# Mutating a minibinder against dihydroxy-acid dehydratase

An arginine on one strand of dihydroxy-acid dehydratase from Roseobacteraceae meets the starting binder in two ways, packing against a methionine and forming a salt bridge with an aspartate. It belongs to a broad site of strands, loops and helices, across which this 87-residue minibinder lays three helices. All structures here are modeled, and every verdict on binding is a prediction drawn from them, not a measurement.

Target sequence: MNIGTCKGAILAGLMALAGCDVGGGATSAPPRHAVMANGALTLVAPEGFCIDKRSLKSSFALLARCDTLGDPDGAFGAPLGLITVSLSTAPAGAPSITAQSMEAALSDGTVLDRRETKDAVLLRVRGTAPAREGLSATHWRGTGQVGSHLVGLAMYGADDSGATGAEGGQLLDRLMQRTRAQAAAQVVAAGQTSTATE

Starting binder: DDDDDDEYSARYLASFMRFQDDKDLVNNLIDMIEDLLDELDDDPDDKERPTRLIRLYIALIRQFAQSLSPRVRDPINELLDEFEARL

Computed backbone of the complex, before any changes:
Amino acid sequence: MNIGTCKGAILAGLMALAGCDVGGGATSAPPRHAVMANGALTLVAPEGFCIDKRSLKSSFALLARCDTLGDPDGAFGAPLGLITVSLSTAPAGAPSITAQSMEAALSDGTVLDRRETKDAVLLRVRGTAPAREGLSATHWRGTGQVGSHLVGLAMYGADDSGATGAEGGQLLDRLMQRTRAQAAAQVVAAGQTSTATE
Amino acid sequence: DDDDDDEYSARYLASFMRFQDDKDLVNNLIDMIEDLLDELDDDPDDKERPTRLIRLYIALIRQFAQSLSPRVRDPINELLDEFEARL
């Protein structure tokens, strides 16, 4: 079979036009970053967590420990858990969110712990639903802001997972820290390009 | 004056916090489970990882559904039982 005679024509052109992807080898690692809010925000996962691409919407993402999503080397000792991320546009002139205002906004449950960091307000909550197989009634809720967007967070895990203890709150804080740092770096880079006096 | 600012912030936050626990989140998770079940049917080489992920998402929905009325919760739990039967 003399493939060499016609291969350039085919096949280079067709493969380029097909663009593709013909199945087979596209087992890509789950992403650790995602563009959300129609380009206005880049979500950055904390170490050991990856984004489930199937979950991505402009205002929602779900994260799981990277090995659960198909990267066996990506867990980095993180606890088994699930993170939900919700986005909304912050109202103009909205006051800062505090642990007190977040607690007042809870529909039910008992606050077990409160943290306010420079990047997030975090509550550790015992919900009113009983523990279910694989997930504790204890979970974290978090809120932070990135530019004009309000970011809502939750961390779920089993009773014996670090995701429902202090480490869960630390991971949500790191998510906000990384995501806010990414946004700030993008603004600084854009400003330096504009104000560069060359 | 202060009362208006506090009420506005708390009401906005309560609405946003309900979204994290609400039917929209549950519906998103249901859609993701349906996609994963299709992957199980289509890819015989790696069933353990998708099965584990489906079970985690089912558990999360069951936990959220506990706070819903029986009229909403019971159909959701029935659907989840059907998903589990396919595993």

Each mutant is made from, and compared with, the best binder so far, called the incumbent.

Mutant 1. What does F19Y/M32K/L53I/A59V do? The binder's Met32, in helix 2, lies against target Asp52, Arg54 and Ser55. Its loop residue Phe19 grazes Ser86, while in helix 3 Leu53 meets Thr68 and Leu69, and Ala59 meets Leu135. Prediction: the set is computed to be strongly unfavorable. No reliable pose emerges. Lysine beside the target's Arg54 may be repelled, but any of the four mutations could be responsible.

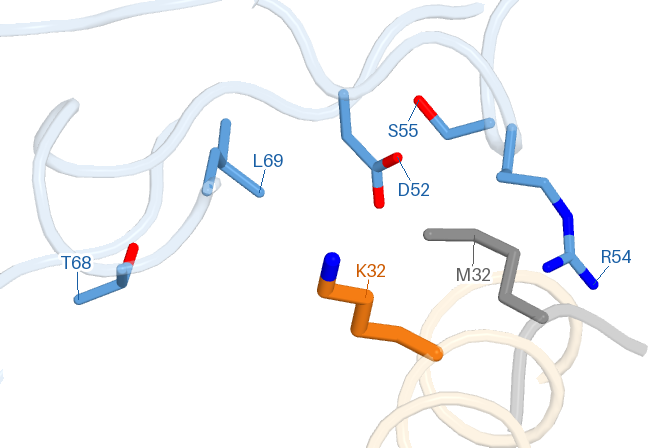
M32K near target Asp52, Arg54 and Ser55, with the old side chain gray, the new one orange and target residues blue. Each close-up shows one of several predicted models, with close polar atoms joined by dashes; some don't hold up in repeat predictions, and the text doesn't count them.

Mutant 2. How does F16V/M17H fare? The binder's Phe16, in helix 1, covers the target strands at Ser86 to Ser88 and Leu150 to Gly152. Met17, in the following loop, touches target Met102 and Arg141. Prediction: the pair is computed to be favorable and gives a new incumbent. Valine keeps most of the strand contacts, while histidine hydrogen-bonds to target Thr143 and the Gly142 backbone, and through its own backbone to Arg141. These bonds may explain the gain, though neither mutation is tested alone.

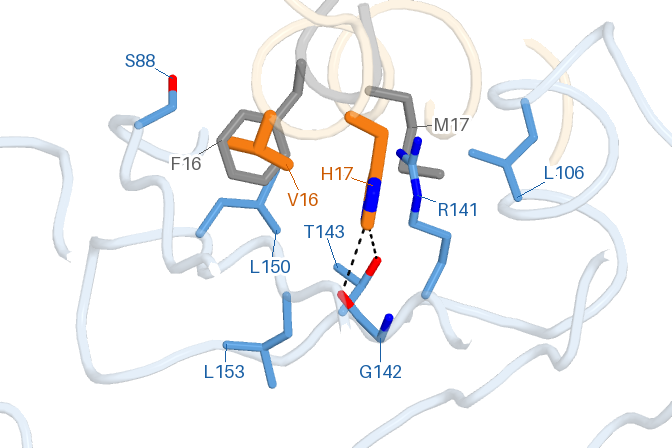
F16V and M17H with target Ser88, Arg141, Gly142, Thr143 and Leu150.

Mutant 3. What follows from A14V/R49V? The binder's Ala14, in helix 1, brushes target Ala105. Arg49, in helix 3, rests on target Thr68 and Gly70 and hydrogen-bonds to the Thr68 backbone. Prediction: this mutant is computed to be highly unfavorable. Val14 finds no lasting partner and Val49 hardly reaches Thr68. A valine side chain cannot replace the arginine's hydrogen bond, which plausibly contributes.

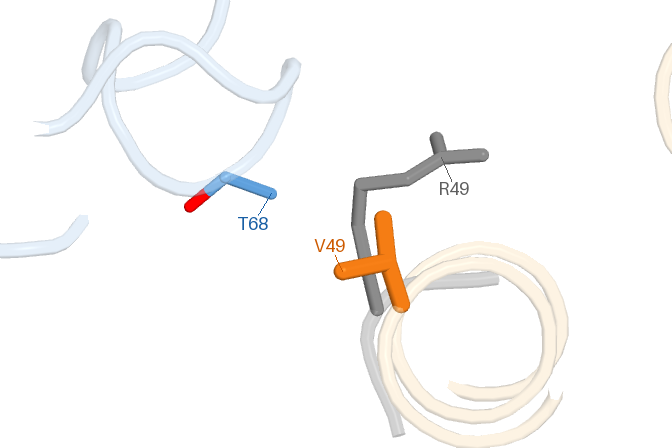
R49V beside target Thr68, with the old binder laid onto the new pose.

Mutant 4. What about A14G/V16Q? The binder's Ala14 only skims target Ala105, whereas Val16 sits on the strands around Leu87, Leu150 and Gly152. Prediction: the change is computed to be very unfavorable. The binder can no longer be placed with confidence. Glycine may loosen helix 1, and a polar amide may be costly to bury against the strands.

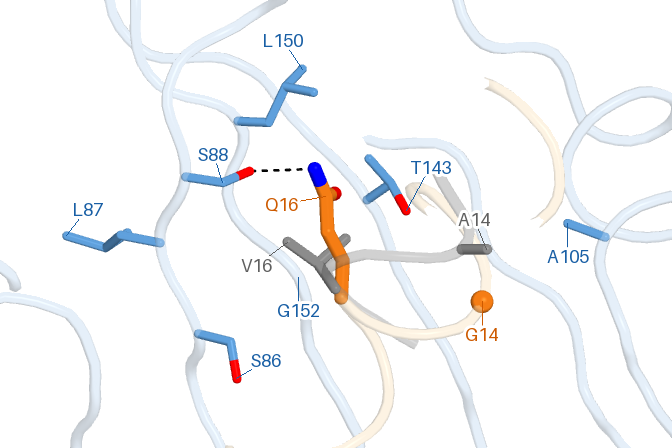
V16Q and A14G with target Leu87, Ala105, Leu150 and Gly152.

Mutant 5. Where does S9N/L36S lead? The binder's Ser9, in helix 1, lightly touches target Pro95, Ser96 and Ser101, and Leu36, in helix 2, leans on Arg54. Prediction: the result is computed to be strongly unfavorable. Asn9 meets Pro95 and Ser36 hydrogen-bonds to Arg54, so the local contacts do not explain the drop. Elsewhere, binder Ser15 and Arg49 lose their hydrogen bonds to target Ser88 and Thr68.

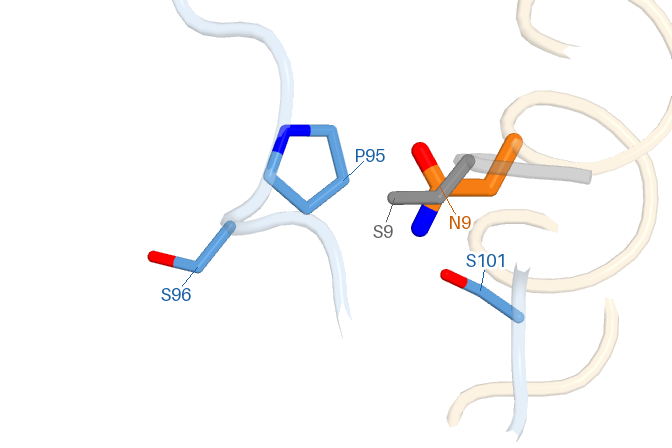
S9N with target Pro95, Ser96 and Ser101.

Mutant 6. What is the effect of D6N/R52E? The binder's Asp6, in helix 1, grazes target Ser101. Its Arg52, in helix 3, touches target Leu80 and forms a salt bridge with Asp67, close to the like charge of Arg65. Prediction: together they are computed to be sharply unfavorable. Asn6 sits much as before, while Glu52 keeps Leu80 but loses the bridge. Placing an acid near Asp67 may cost more than relieving the repulsion saves.

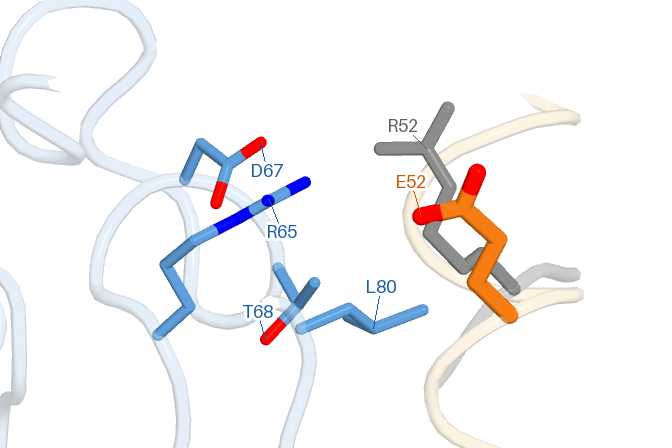
R52E among target Arg65, Asp67, Thr68 and Leu80.

Mutant 7. How does helix 1 respond to L13D/A14L? The binder's Leu13 nestles among target Ile97, Ser101, Met102, Thr143 and Leu150, with Ala14 just reaching Ala105. Prediction: the pair is computed to be unfavorable by a wide margin. The binder shifts, leaving Asp13 in faint contact with Ala105 and Leu14 with Ser88. The mostly hydrophobic pocket probably cannot repay the cost of stripping water from a carboxylate.

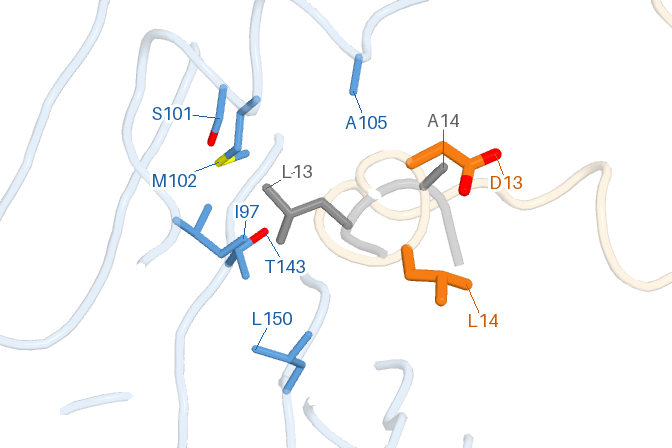
L13D and A14L with target Ile97, Met102, Ala105 and Leu150.

Mutant 8. What happens with V16I/H17W? The binder's Val16 lies on the target strands, and His17 hydrogen-bonds to Arg141, Gly142 and Thr143. Prediction: this combination is computed to be highly unfavorable. Ile16 stays on the strands and gains a backbone hydrogen bond to target Ser86. Trp17 contacts target Met102, Ala105, Arg141 and Gly152 but makes none of the histidine's bonds, suggesting that bulk is a poor substitute for them.

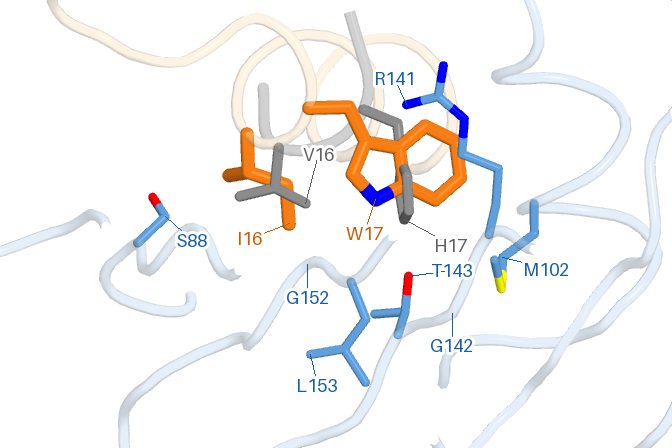
H17W and V16I with target Ser88, Met102, Arg141 and Thr143.

Mutant 9. What does R49Q/Q66D bring to helix 3? The binder's Arg49 bonds to the target's Thr68 backbone, and Gln66 brushes Ala129 and Pro130. Prediction: the change is computed to be roughly neutral, and the incumbent stays. Gln49 bonds to the backbones of target Thr68 and Leu69, and Asp66 forms a salt bridge with Arg132. The pose also moves, taking binder Leu13 off Ser101 and Met102, so gains and losses may cancel.

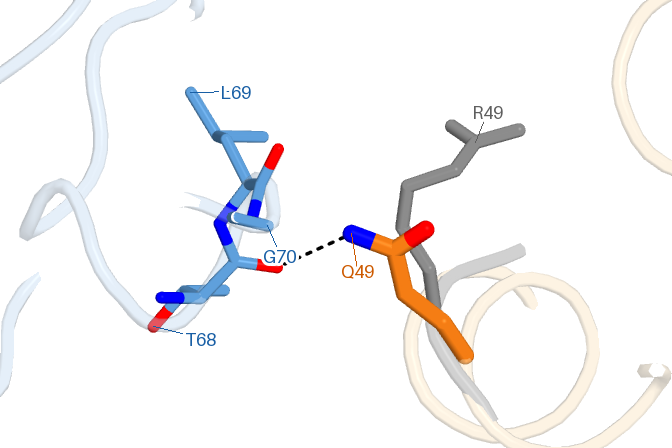
R49Q with target Thr68, Leu69 and Gly70, the old binder superimposed on the new pose.

Mutant 10. And R49E/R52H/A59M/Q63M, all in helix 3? The binder's Arg49 and Arg52 engage target Thr68 and Asp67, while Ala59 touches Leu135 and Gln63 touches Tyr156. Prediction: the four are computed to be strongly unfavorable. No dependable pose is found. Removing both arginines and adding an acid near the target's Asp67 is one possible cause.

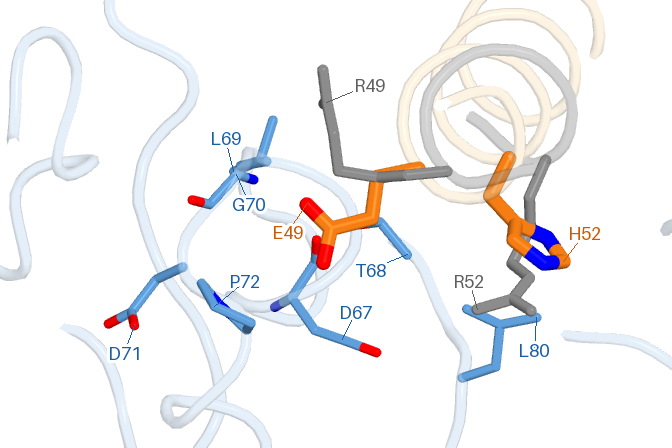
R49E and R52H near target Asp67, Thr68 and Leu80, with the mutant laid onto the earlier design's pose.

Mutant 11. How does Y12A/L56M compare? The binder's Tyr12, in helix 1, rests on target Pro91, and Leu56, in helix 3, on Leu80 and Leu82. Prediction: this mutant is computed to be favorable and becomes the incumbent. Met56 keeps both leucines and adds target Gly81, while Ala12 only skims Ser88 and Leu150. Flexible methionine may fit the surface better, or losing the ring may let helix 1 settle.

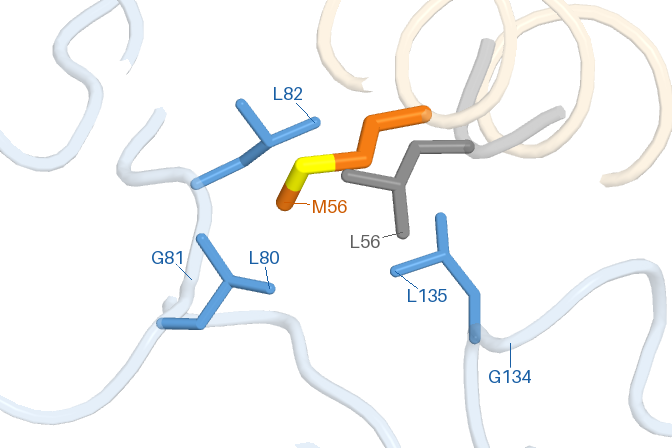
L56M with target Leu80, Gly81 and Leu82.

Mutant 12. What comes of S9V/A12K/D35E/Q63I? The binder's Ser9 and its helix 2 residue Asp35 have no stable partners, Ala12 grazes target Ser88 and Leu150, and Gln63 bonds to the Ser136 backbone. Prediction: the set is computed to be favorable, and all four mutations carry forward. Val9 packs against target Pro95 and Ile97, and Ile63 against Tyr156. Lys12 hydrogen-bonds to target Ser88 and the Thr89 backbone, and the longer Glu35 reaches Arg54 for a salt bridge. Each suits its surroundings, so the credit may be shared.

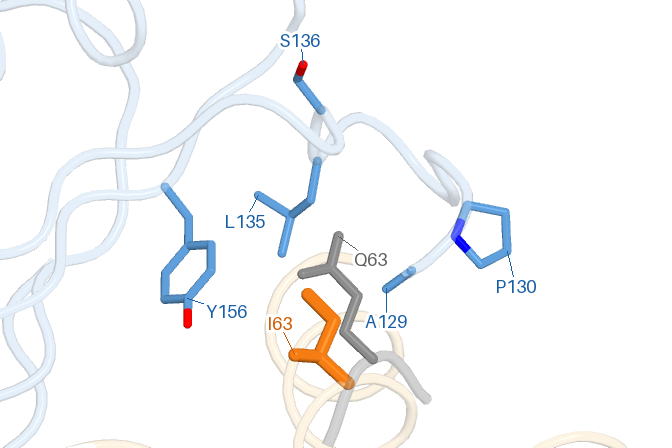
Q63I with target Leu135, Ser136 and Tyr156.

Mutant 13. What does K12F/Y57H change? The binder's Lys12 bonds to target Ser88 and Thr89. Its Tyr57, in helix 3, hydrogen-bonds to target Asp52 and lies against Leu62 and Leu82. Prediction: the pair is computed to be very unfavorable. In a shifted pose, Phe12 takes the strand patch that Val16 occupies in the incumbent, and His57 keeps only Leu62. The phenyl ring may pull helix 1 out of register, and histidine may be too short to reach Asp52.

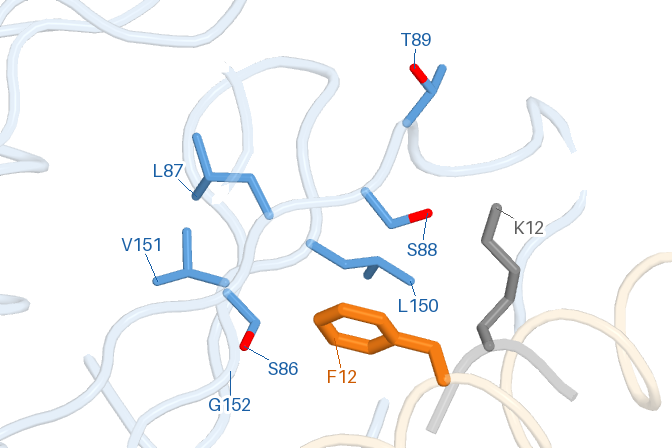
K12F with target Ser86 to Thr89 and Leu150 to Gly152.

Mutant 14. How does helix 3 take L53F/R62M? The binder's Leu53 touches target Thr68 and Leu69, and its Arg62 lies against the similarly charged Arg132. Prediction: the result is computed to be unfavorable. Met62 keeps its contact without the repulsion, while Phe53 leaves Leu69 and adds target Ala64 and Leu82. Binder Glu39 loses its salt bridge to Arg54, so the larger ring may disturb neighboring helix 2.

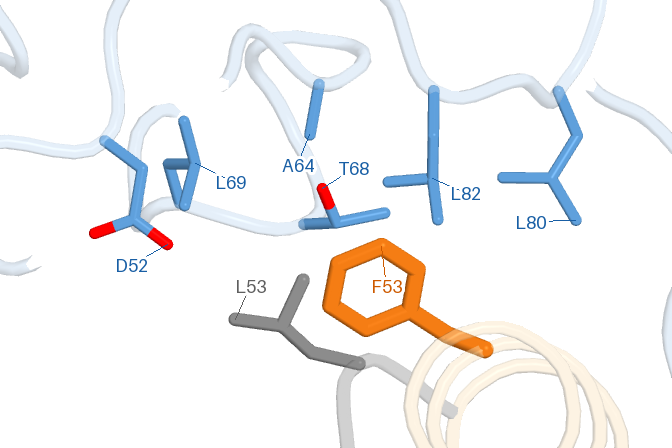
L53F with target Ala64, Thr68, Leu69 and Leu82.

Mutant 15. What about Y8K/L29F? The binder's Tyr8, in helix 1, covers target Ala94 and Pro95, and Leu29, in helix 2, meets Leu62. Prediction: this change is computed to be sharply unfavorable. Phe29 adds target Ser55 and Phe60, but Lys8 merely brushes Pro91, and binder Glu35 loses its salt bridge. Aromatic rings pack well on proline, so giving up Tyr8 may outweigh the added contacts.

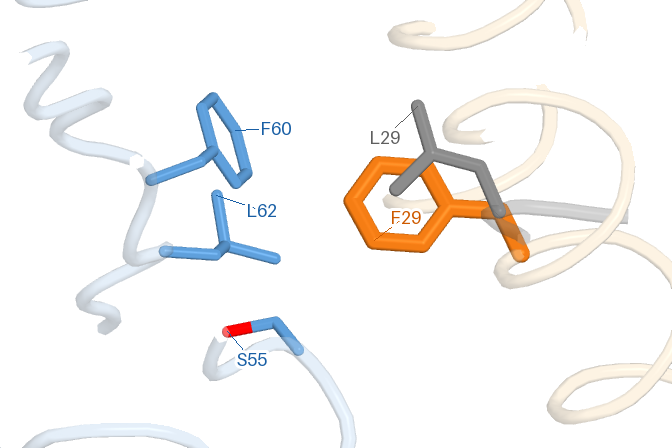
L29F with target Ser55, Phe60 and Leu62.

Mutant 16. Where does R18I/Y57F leave the design? The binder's loop residue Arg18 has no persistent target contact, while Tyr57 bonds to target Asp52 beside Leu62 and Leu82. Prediction: the mutant is computed to be strongly unfavorable. Ile18 also lacks a partner, and Phe57 meets target Thr68 and Leu82 in an altered pose. The missing hydroxyl is the likeliest cause, although an effect on the binder's loop cannot be excluded.

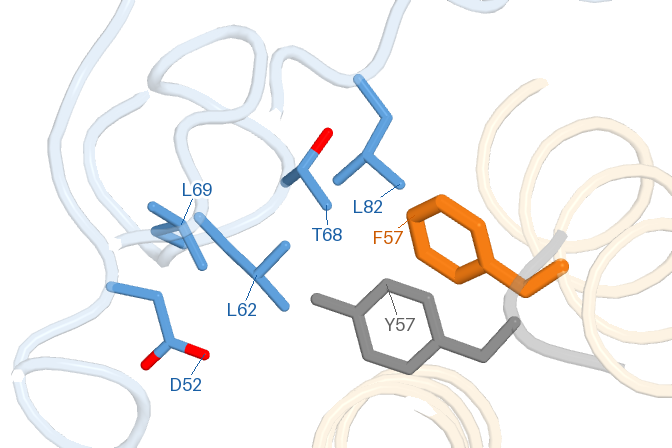
Y57F with target Asp52, Leu62, Thr68 and Leu82.

Mutant 17. What results from D5F/V16H/M32W/Y57V? In the binder, Asp5 of helix 1 touches target Pro95, Val16 covers the strands, Met32 meets Arg54 and Ser55, and Tyr57 bonds to Asp52. Prediction: the combination is computed to be highly unfavorable. It yields no trustworthy pose, so contacts cannot settle why. A polar ring at 16 and the loss of the tyrosine are both plausible causes.

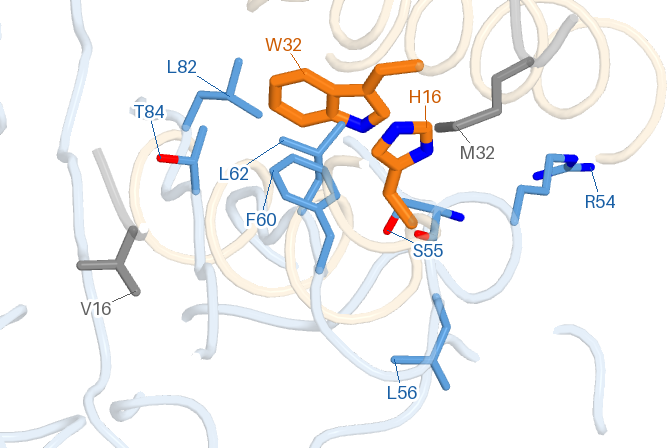
V16H and M32W with target Arg54, Ser55, Phe60 and Thr84, the mutant superimposed on the earlier design's pose.

Mutant 18. How does K12W/I63W fare? The binder's Lys12 hydrogen-bonds to target Ser88 and Thr89, and Ile63 rests on Tyr156. Prediction: the pair is computed to be unfavorable by a large margin. Trp12 spreads over target Ala90, Pro91, Ala94 and Leu150, and Trp63 adds Ala129, Ala137 and His139. Yet the lysine's bonds vanish, and binder Tyr8 and Val9 come off Pro95 and Ile97, suggesting that the bulk unseats helix 1.

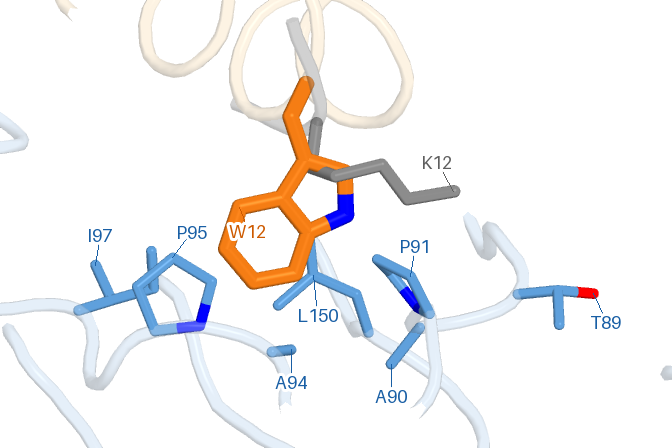
K12W with target Ala90, Pro91, Ala94 and Leu150.

The best design overall is mutant 12, which carries S9V/Y12K/F16V/M17H/D35E/L56M/Q63I relative to the start. It is computed to be far more favorable than the starting binder, and its interface is predicted with confidence.

Final binder: DDDDDDEYVARKLASVHRFQDDKDLVNNLIDMIEELLDELDDDPDDKERPTRLIRMYIALIRIFAQSLSPRVRDPINELLDEFEARL

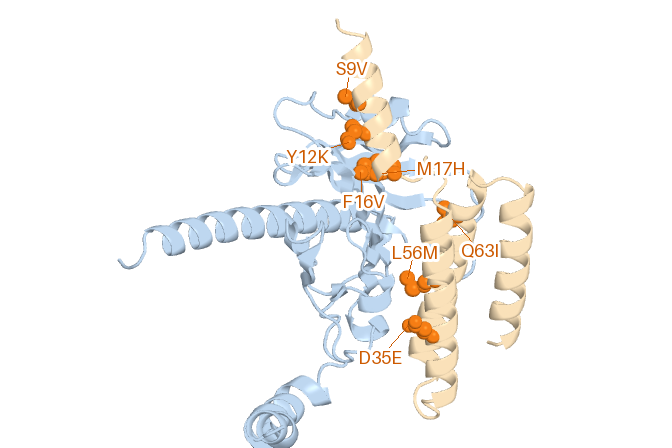
The final complex, with the target pale blue, the binder pale orange and side chains that differ from the start as orange spheres.

What does this target want? Along binder helix 1, the predictions favor an aromatic at 8 and a small hydrophobe at 9 against target Pro95, leucine at 13 beside Ile97 and Met102, and compact valine at 16 on the strands. Hydrogen bonds flank this packing, from binder Lys12 and Ser15 to target Ser88, and from binder His17 to Arg141, Gly142 and Thr143.

On the other helices, the predictions favor acids at binder positions 35 and 39 facing target Arg54, and a hydrogen-bond donor at 49 for the Thr68 backbone. They also favor aliphatic side chains at 53, 56, 60 and 63 across target Leu69, Leu82 and Tyr156, with tyrosine at 57 reaching target Asp52.

Because the mutations always come in groups, these preferences are inferences. With that caution, the predictions argue against a charge at binder position 13, polar side chains at 16, acids near target Asp67, and large rings at binder positions 12, 17, 53 or 63. Extra contact area tends not to pay in these models when it displaces a well-placed hydrogen bond or salt bridge.